# An antibody Fv against a bacterial single-stranded DNA-binding protein

The surface that the Fv covers on this bacterial single-stranded DNA-binding protein joins strands rich in aromatic residues, a helix bearing glutamates, and the neighbouring loops. All structures and outcomes described here come from computation, and none has been checked by experiment.

Target sequence: MPMRTKESLWGFFASDPQLSFNEDGEARMFAWIGQEQFERNPDGSFTQGETKFYPFKMFRRSAEHAYEKFARGDNFVASGHVQKFSYTKNGETVSGEEFIATHIGPDAARTSYAVDRGRSRSQQVESAPIEAPDPTLPQQPSPRPMTL

Starting Fv: VH: QVQLQQSDAELVKPGASVKISCKASGYTFTTYTMHWVKQKPEQGLEWIGYIKLGSGNTKYNEKFKGKATLTADKSSSTAYMQLNSLTSEDSAVYFCKMRPPGYWGQGTTLTVSS VL: DIVMTQSQKFMSTSLGNRVSVTCKASQNIFNLLAWFQQKPGQSPKTLIYSATNRFSGVPDRFTGSGSGTDFTLTINNVQSEDLAEYFCQQTFQPPYTFGGGTKLEIK

In silico complex, binder last:
């Protein structure tokens, strides 16, 4: 099975996330996000161009999590896809782009944060059921270093 | 129907503290943000801050930092606002407002009088 | 802080007329604006969110329009129960500031 990939988007929240629920009780998160633009000058330096703003959406549980954890000004990296849209308003076609994300995290280079790792196995040792080990194959590759 | 029931009116002396509650009922979704708003009779509406019920994360209008403290009890769906070091300038009607979708509580009148 | 200006503090109209309440933001707030109605002695009631979306149970005669910095609440076929004060609020960035309000009188 090939590696599962999606498009990535990085930027900052230009607005606080907005939360709503549809008739089926499914969450939807909406925000405006911004992307700073940089242009390379002939001397190798960079000039900041006009920041561009786009609609950003998430759905269901990821929307609830993002709503709870992100705020205006936060720098992020998200995985999802660009969705193009168009519609007619007053006889004119209006078109644009929005990003539909399924995964999001803080942009580590631009964010100070802590990861809560305290929910690992530890706490229910004696009362934990003696759960049979998975009879499948042993774990194999050396773990990749995934320290934060 | 979603309803926001706020605690009763308060009459307090300068320098005291008060804790106003806002209980949500009839809401069936997993989370919401509770906003707090101040209204004085001759003045408009001022946004005080919010608390996200799920995470407990807060944000305050700088004007109310140190004056207001927002907390919530997720198990009872109740948000609280504590106002400290009360003065006559704190006499107002205080509203809670739930987002989503946009329901308002009935208001709590606070009178600070010596 | 983003300043929200409602330039008309008072408006007077007759039953059945159409009125427009305006609200101007001191900077671009995209579509992140809400409208509220407050009847005398009552708490506010949400009418419009995201500039144009009618809140549940709000009559069709209330419509919102605008984006960027200039926003309008239009009340068509004004009814006697529309006697109220109308406020806008930007929901783009904290502090989430309100307009000064517009009192609508029915004559």
């Amino acid at each position: 099975m090939p590696m599962r990939t999606k498009e990535s988007l990085w930027g900052f929240f230009a607005s606080d996330p907005q939360l709503s629920f549809n008739e089926d009780g499914e969450a939807r998160m909406f925000a405006w996000i911004g992307q700073e633009q940089f242009e390379r000058n002939p001397d190798g330096s960079f000039t900041q161009g006009e920041t561009k703003f786009y609609p950003f959406k998430m759905f269901r549980r990821s929307a609830e999590h993002a709503y709870e954890k992100f705020a205006r000004g936060d720098n992020f990296v998200a995985s999802g896809h660009v969705q193009k849209f168009s519609y007619t308003k007053n006889g004119e076609t209006v078109s644009g782009e929005e990003f539909i994300a399924t995964h999001i995290g803080p942009d580590a280079a631009r964010t100070s944060y802590a990861v809560d790792r305290g929910r690992s196995r530890s706490q229910q040792v004696e009362s934990a059921p003696i759960e049979a080990p998975d009879p499948t194959l042993p774990q194999q590759p050396s773990p990749r270093p995934m320290t934060l | 129907q979603v309803q926001l029931q706020q605690s009763d009116a308060e009459l307090v002396k300068p320098g005291a503290s008060v804790k106003i509650s806002c209980k949500a009922s009839g809401y069936t979704f997993t989370t919401y943000t509770m906003h707090w708003v101040k209204q004085k009779p001759e003045q408009g509406l001022e946004w005080i801050g919010y608390i996200k019920l799920g995470s407990g994360n807060t944000k305050y209008n700088e004007k109310f930092k140190g004056k207001a403290t927002l907390t919530a009890d997720k198990s009872s769906s109740t948000a609280y606002m504590q106002l400290n070091s009360l003065t006559s300038e704190d006499s107002a009607v205080y509203f809670c407002k739930m987002r989503p979708p946009g329901y308002w509580g009935q208001g709590t009148t606070l009178t600070v009088s010596s | 802080d983003i300043v929200m200006t409602q330039s008309q503090k008072f408006m007077s109209t007759s039953l059945g007329n159409r009125v427009s309440v305006t609200c101007k933001a001191s900077q671009n707030i995209f579509n992140l604006l809400a409208w509220f109605q407050q009847k005398p002695g009552q708490s506010p009631k949400t009418l419009i969110y995201s500039a144009t979306n009618r809140f549940s149970g709000v009559p069709d005669r209330f419509t919102g329009s605008g984006s960027g910095t200039d926003f309008t609440l239009t009340i068509n076929n004004v009814q006697s129960e529309d006697l109220a004060e109308y406020f806008c609020q930007q929901t783009f960035q904290p502090p989430y500031t309100f307009g000064g309000g517009t009192k609508l009188e029915i004559k």

Numbering is sequential along each chain. Binder residues carry the prefix VH or VL, and unprefixed residues belong to the target. Each variant is built on and compared with the reference, the best design up to that point.

## The helix and the outer strand contacts

The first variant combines VH S55->K with VL Y96->N. The serine, in CDR-H2, lies against the helical E68 and hydrogen-bonds to it through both backbone and side chain, while the tyrosine, in CDR-L3, hydrogen-bonds to the loop residue D16. Introduced into the reference, the pair produces a large loss in predicted binding. No reliable pose emerges. Lysine may be too long for the serine's close fit and asparagine too short to reach D16, but the effects cannot be separated.

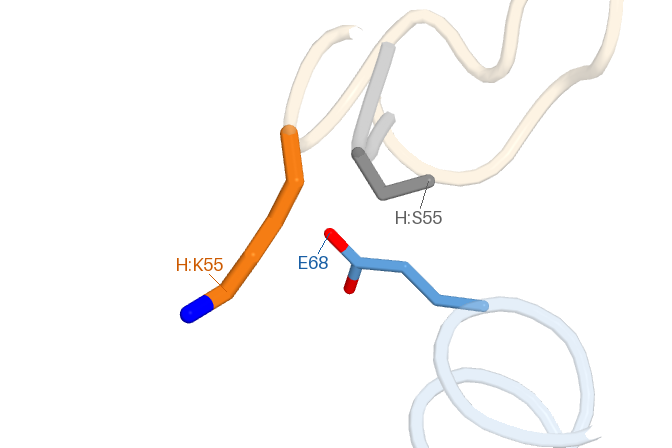
VH S55->K beside E68, with the old side chain in gray, the new one in orange and the target in blue. Throughout, dashed lines are the polar contacts of just the one model drawn; the description keeps to bonds found in a majority of the models.

VH F29->L and VL N31->Y alter the first CDR of each chain, where the phenylalanine rests on F21 and G25 and the asparagine hydrogen-bonds to W32. This variant is predicted to be a much weaker binder than the reference. Its placement on the target is uncertain, so contacts offer no explanation, although a tyrosine could plausibly crowd W32.

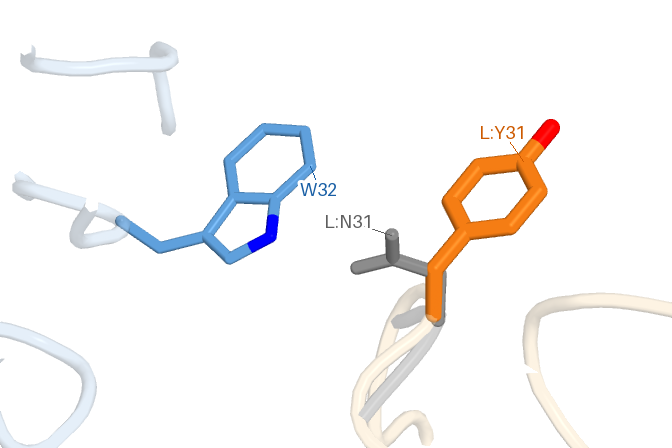
VL N31->Y beside target W32.

## The light chain on the loop and strands

VL F92->L replaces a CDR-L3 ring that lies on A14 and S15. With this substitution, the modelled Fv binds the target more tightly. Leucine contacts S15 and R72, and its backbone hydrogen-bonds to that of D16. VL F30 now reaches A14 and VL L32 reaches Q18, while VH K52 loses its bond to the F70 backbone. The smaller side chain probably lets the light chain settle closer to the loop. This variant becomes the reference.

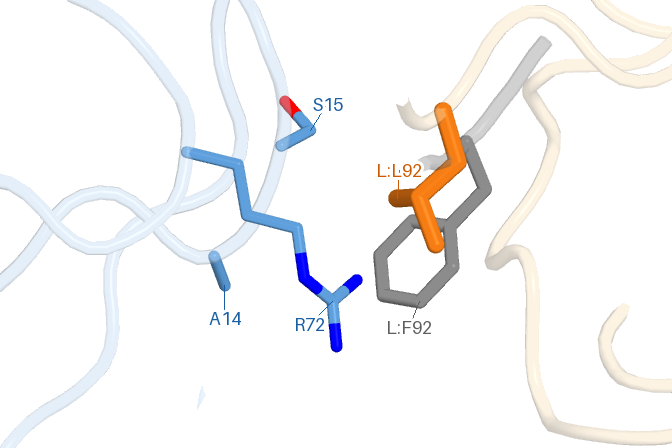
VL F92->L with target A14, S15 and R72.

VL L32->F enlarges a CDR-L1 residue nestled against Q18 and W32. The substitution produces a large loss in computed binding. The ring keeps those partners and adds S15 and target F30, but VL F30 leaves A14, VL L92 leaves R72, and the VL T91 backbone loses a hydrogen bond to Q18. The added bulk seems to displace its neighbours, so touching more of the target need not mean fitting it better.

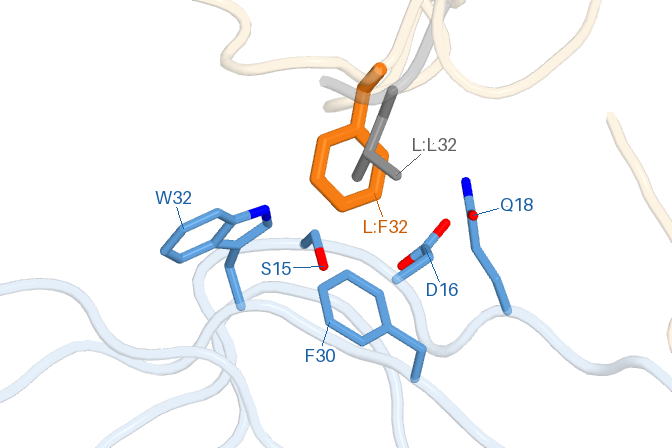
VL L32->F with target S15, D16, Q18, F30 and W32.

VL N31->D and VL Y96->L change the residues that hydrogen-bond to W32 and D16, respectively. The resulting variant is expected to be a far weaker binder than the reference. Aspartate retains the bond to W32, but leucine makes no lasting contact, and VH P100 parts from S20. Loss of the D16 bond is the likelier cause, though the new charge may also contribute.

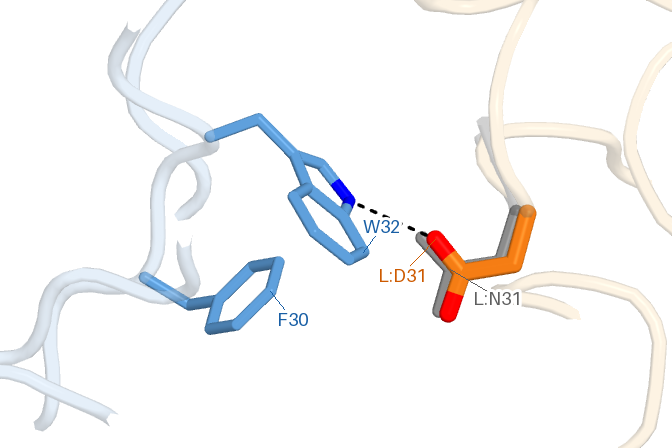
VL N31->D with target F30 and W32.

VL F30->Y adds a hydroxyl to a ring lying against A14, W32 and F53, and is paired with VL L32->F, at the position contacting Q18 and W32. The Fv is predicted to bind much more loosely, and no dependable pose is found. Because VL L32->F is damaging alone, the result says little about the tyrosine.

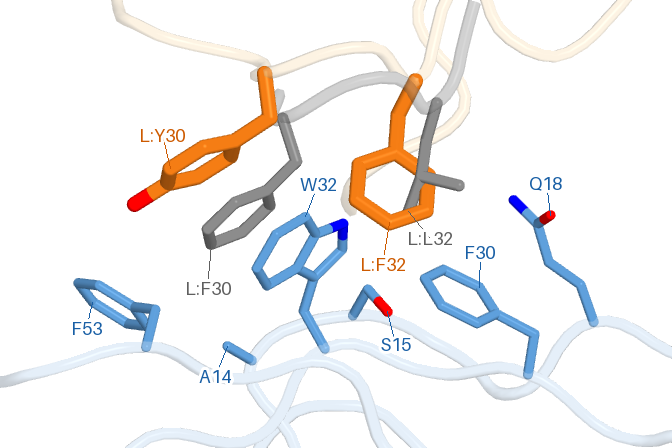
VL L32->F and VL F30->Y with target A14, S15, Q18, F30, W32 and F53.

## The CDR3 loops around D16 and Q18

VH R99->D reverses the charge of a CDR-H3 residue that hydrogen-bonds to Q18, while VL P94->A replaces a proline that only grazes D16. Together they produce a gain in predicted binding. The aspartate merely brushes Y67, but the alanine backbone hydrogen-bonds to D16, and VL Y96 now also rests against that residue. Unlike proline, alanine has a backbone NH to donate, which may explain the gain, although neither substitution is examined alone. Both pass into the reference.

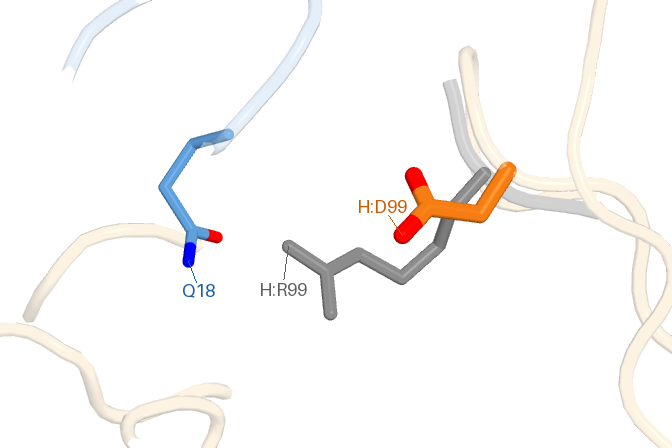
VH R99->D beside target Q18.

VL T91->N changes a residue whose backbone hydrogen-bonds to Q18. In computed binding, this variant is essentially no different from the reference. The bond persists, as suits a main-chain contact, and the reference keeps its threonine.

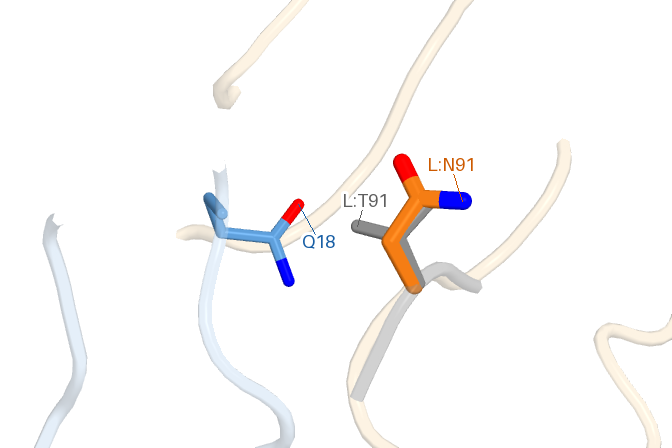
VL T91->N beside target Q18.

VH P100->Y and VL F30->W enlarge the proline that sits on L19 and F21 and the ring that covers A14, W32 and F53. The modelled Fv binds far more loosely. Tryptophan keeps the same partners, whereas tyrosine only skims L19 and S20. The compact proline probably fits the strand better, but a cost from tryptophan cannot be excluded.

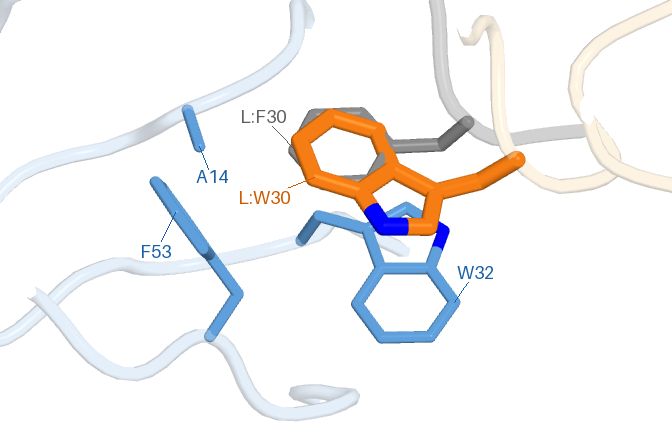
VL F30->W with target A14, W32 and F53.

VL Y96->F removes only the hydroxyl from a tyrosine that lies against D16 and hydrogen-bonds to it. Introduced into the reference, it produces a loss in predicted binding. The ring scarcely meets D16, and VL L32 loses contact with Q18. This isolated change suggests that the hydroxyl secures the aspartate and helps seat the light chain.

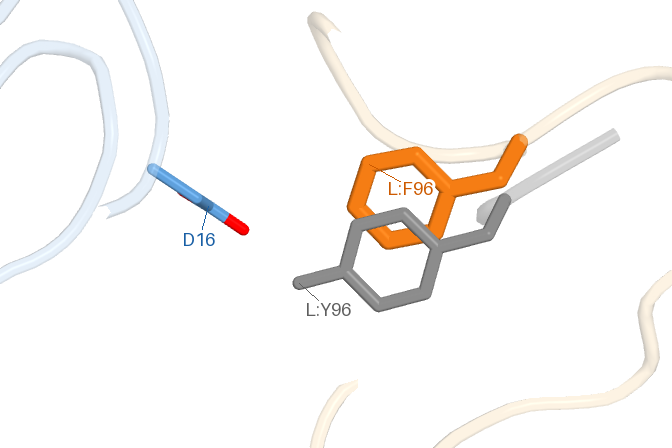
VL Y96->F beside target D16.

VL L92->S shortens a residue that contacts S15 and R72 and bonds to D16 backbone to backbone. The variant is predicted to be about as strong a binder as the reference, which stays unchanged. Serine gives up the packing but keeps the hydrogen bond, implying that the main chain matters most here.

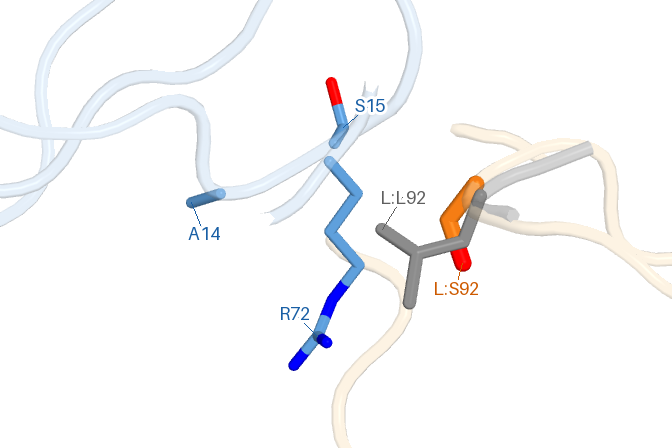
VL L92->S with target A14, S15 and R72.

## The heavy chain and its light-chain partners

VH T30->E replaces a threonine in marginal contact with E64, and VL Y96->K replaces the tyrosine that lies against D16 and bonds to it. The Fv is expected to bind much more loosely. Lysine forms a salt bridge with D16, while glutamate finds no stable partner. A flexible lysine may be a poor stand-in for the ring, and glutamate may be repelled by the acidic helix; either could account for the loss.

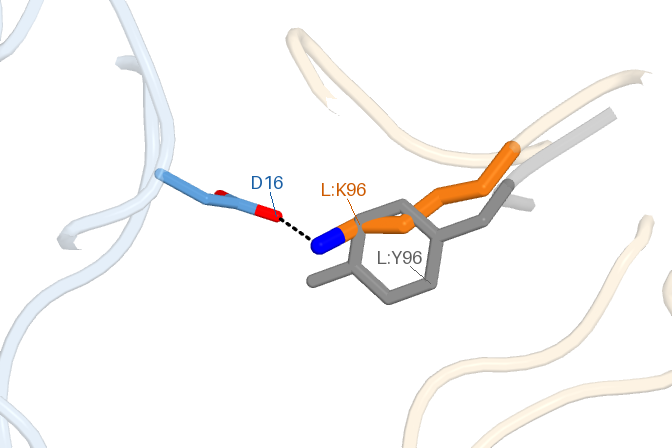
VL Y96->K beside target D16.

VH F29->K, VH N57->S and VL L92->S change, respectively, the ring on F21 and G25, an asparagine that grazes E68, and the leucine contacting S15, R72 and the D16 backbone. Together they produce a gain in predicted binding, and all enter the reference. Lysine still lies on F21 and G25, presumably through its aliphatic stem. VH S57 has no persistent contact, VL S92 keeps the backbone bond, and the VH D99 backbone gains a hydrogen bond to Y67. Since VL L92->S is neutral alone, the heavy-chain substitutions may be responsible, but neither can be credited individually.

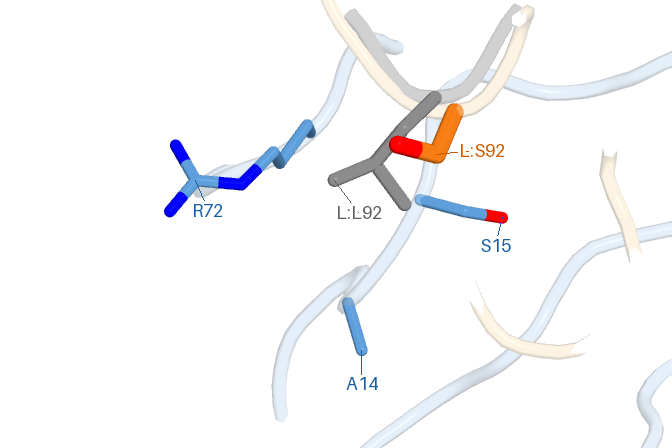
VL L92->S with target A14, S15 and R72.

VH T31->Y, VH K52->I and VL N31->L span both chains. The threonine contacts L19, Y67 and E68 and hydrogen-bonds to E64, the lysine lies on E68 and bonds to the Y67 backbone, and the asparagine bonds to W32. In predicted binding, the variant is about level with the reference, which is retained. Tyrosine reaches F21 and bonds to E68 and the E64 backbone, isoleucine rests on Y67 and E68, and leucine has no steady contact. VH K59 gains a salt bridge to D16 and VL Q27 a bond to R72, but the backbones of VH G54, VH S55 and VH D99 lose their bonds to the helix. The gains and losses appear to cancel.

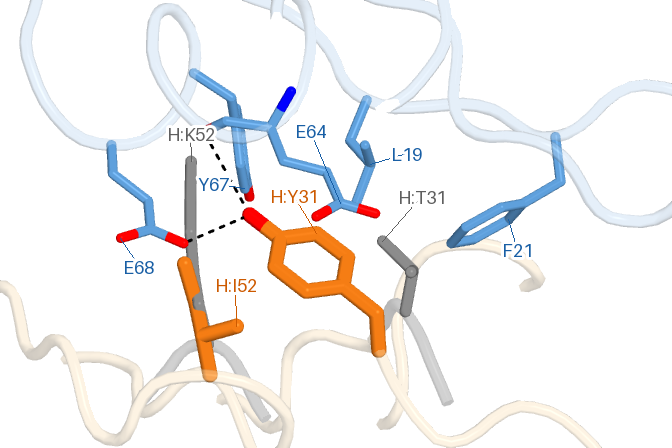
VH T31->Y and VH K52->I with target L19, F21, E64, Y67 and E68, the old binder being superimposed on the new pose.

## What the target asks of a binder

The best design carries VH F29->K, VH N57->S, VH R99->D, VL F92->S and VL P94->A. It is predicted to bind far better than the starting Fv, with a confidently modelled interface.

Best design: VH: QVQLQQSDAELVKPGASVKISCKASGYTKTTYTMHWVKQKPEQGLEWIGYIKLGSGSTKYNEKFKGKATLTADKSSSTAYMQLNSLTSEDSAVYFCKMDPPGYWGQGTTLTVSS VL: DIVMTQSQKFMSTSLGNRVSVTCKASQNIFNLLAWFQQKPGQSPKTLIYSATNRFSGVPDRFTGSGSGTDFTLTINNVQSEDLAEYFCQQTSQAPYTFGGGTKLEIK

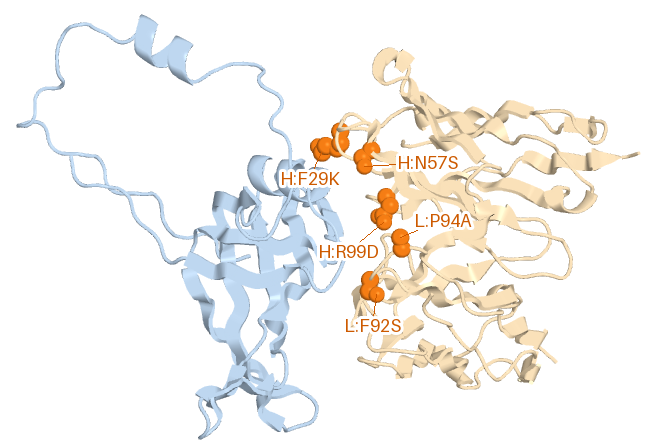
The final complex, with the target in pale blue, the binder in pale orange and the side chains that differ from the start as orange spheres.

At the loop around D16, the predictions favor tyrosine at VL 96, since every variant that replaces it fares worse. They also favor leucine or serine over phenylalanine at VL 92, with the backbone free to meet D16. Nearby, VL T91 holds Q18 through its backbone and can equally be asparagine, while VL Q93 engages R72.

On the strands, the favored design keeps phenylalanine at VL 30 and leucine at VL 32 against W32, and proline at VH 100 against L19 and F21. VH 29 needs no ring, as lysine also covers F21 and G25. Along the helix, VH T31, T33, K52, G54, S55 and D99 supply hydrogen bonds to E64, Y67 and E68, although this network tolerates some exchange.

The clearest things to avoid are aromatic bulk at VL 32 and loss of the VL 96 hydroxyl. Larger residues at VH 55, VH 100 and VL 30, and glutamate at VH 30, are suspect but appear only in combinations. Overall, the predictions favor a close fit with backbone hydrogen bonds over added bulk or a simple pairing of opposite charges.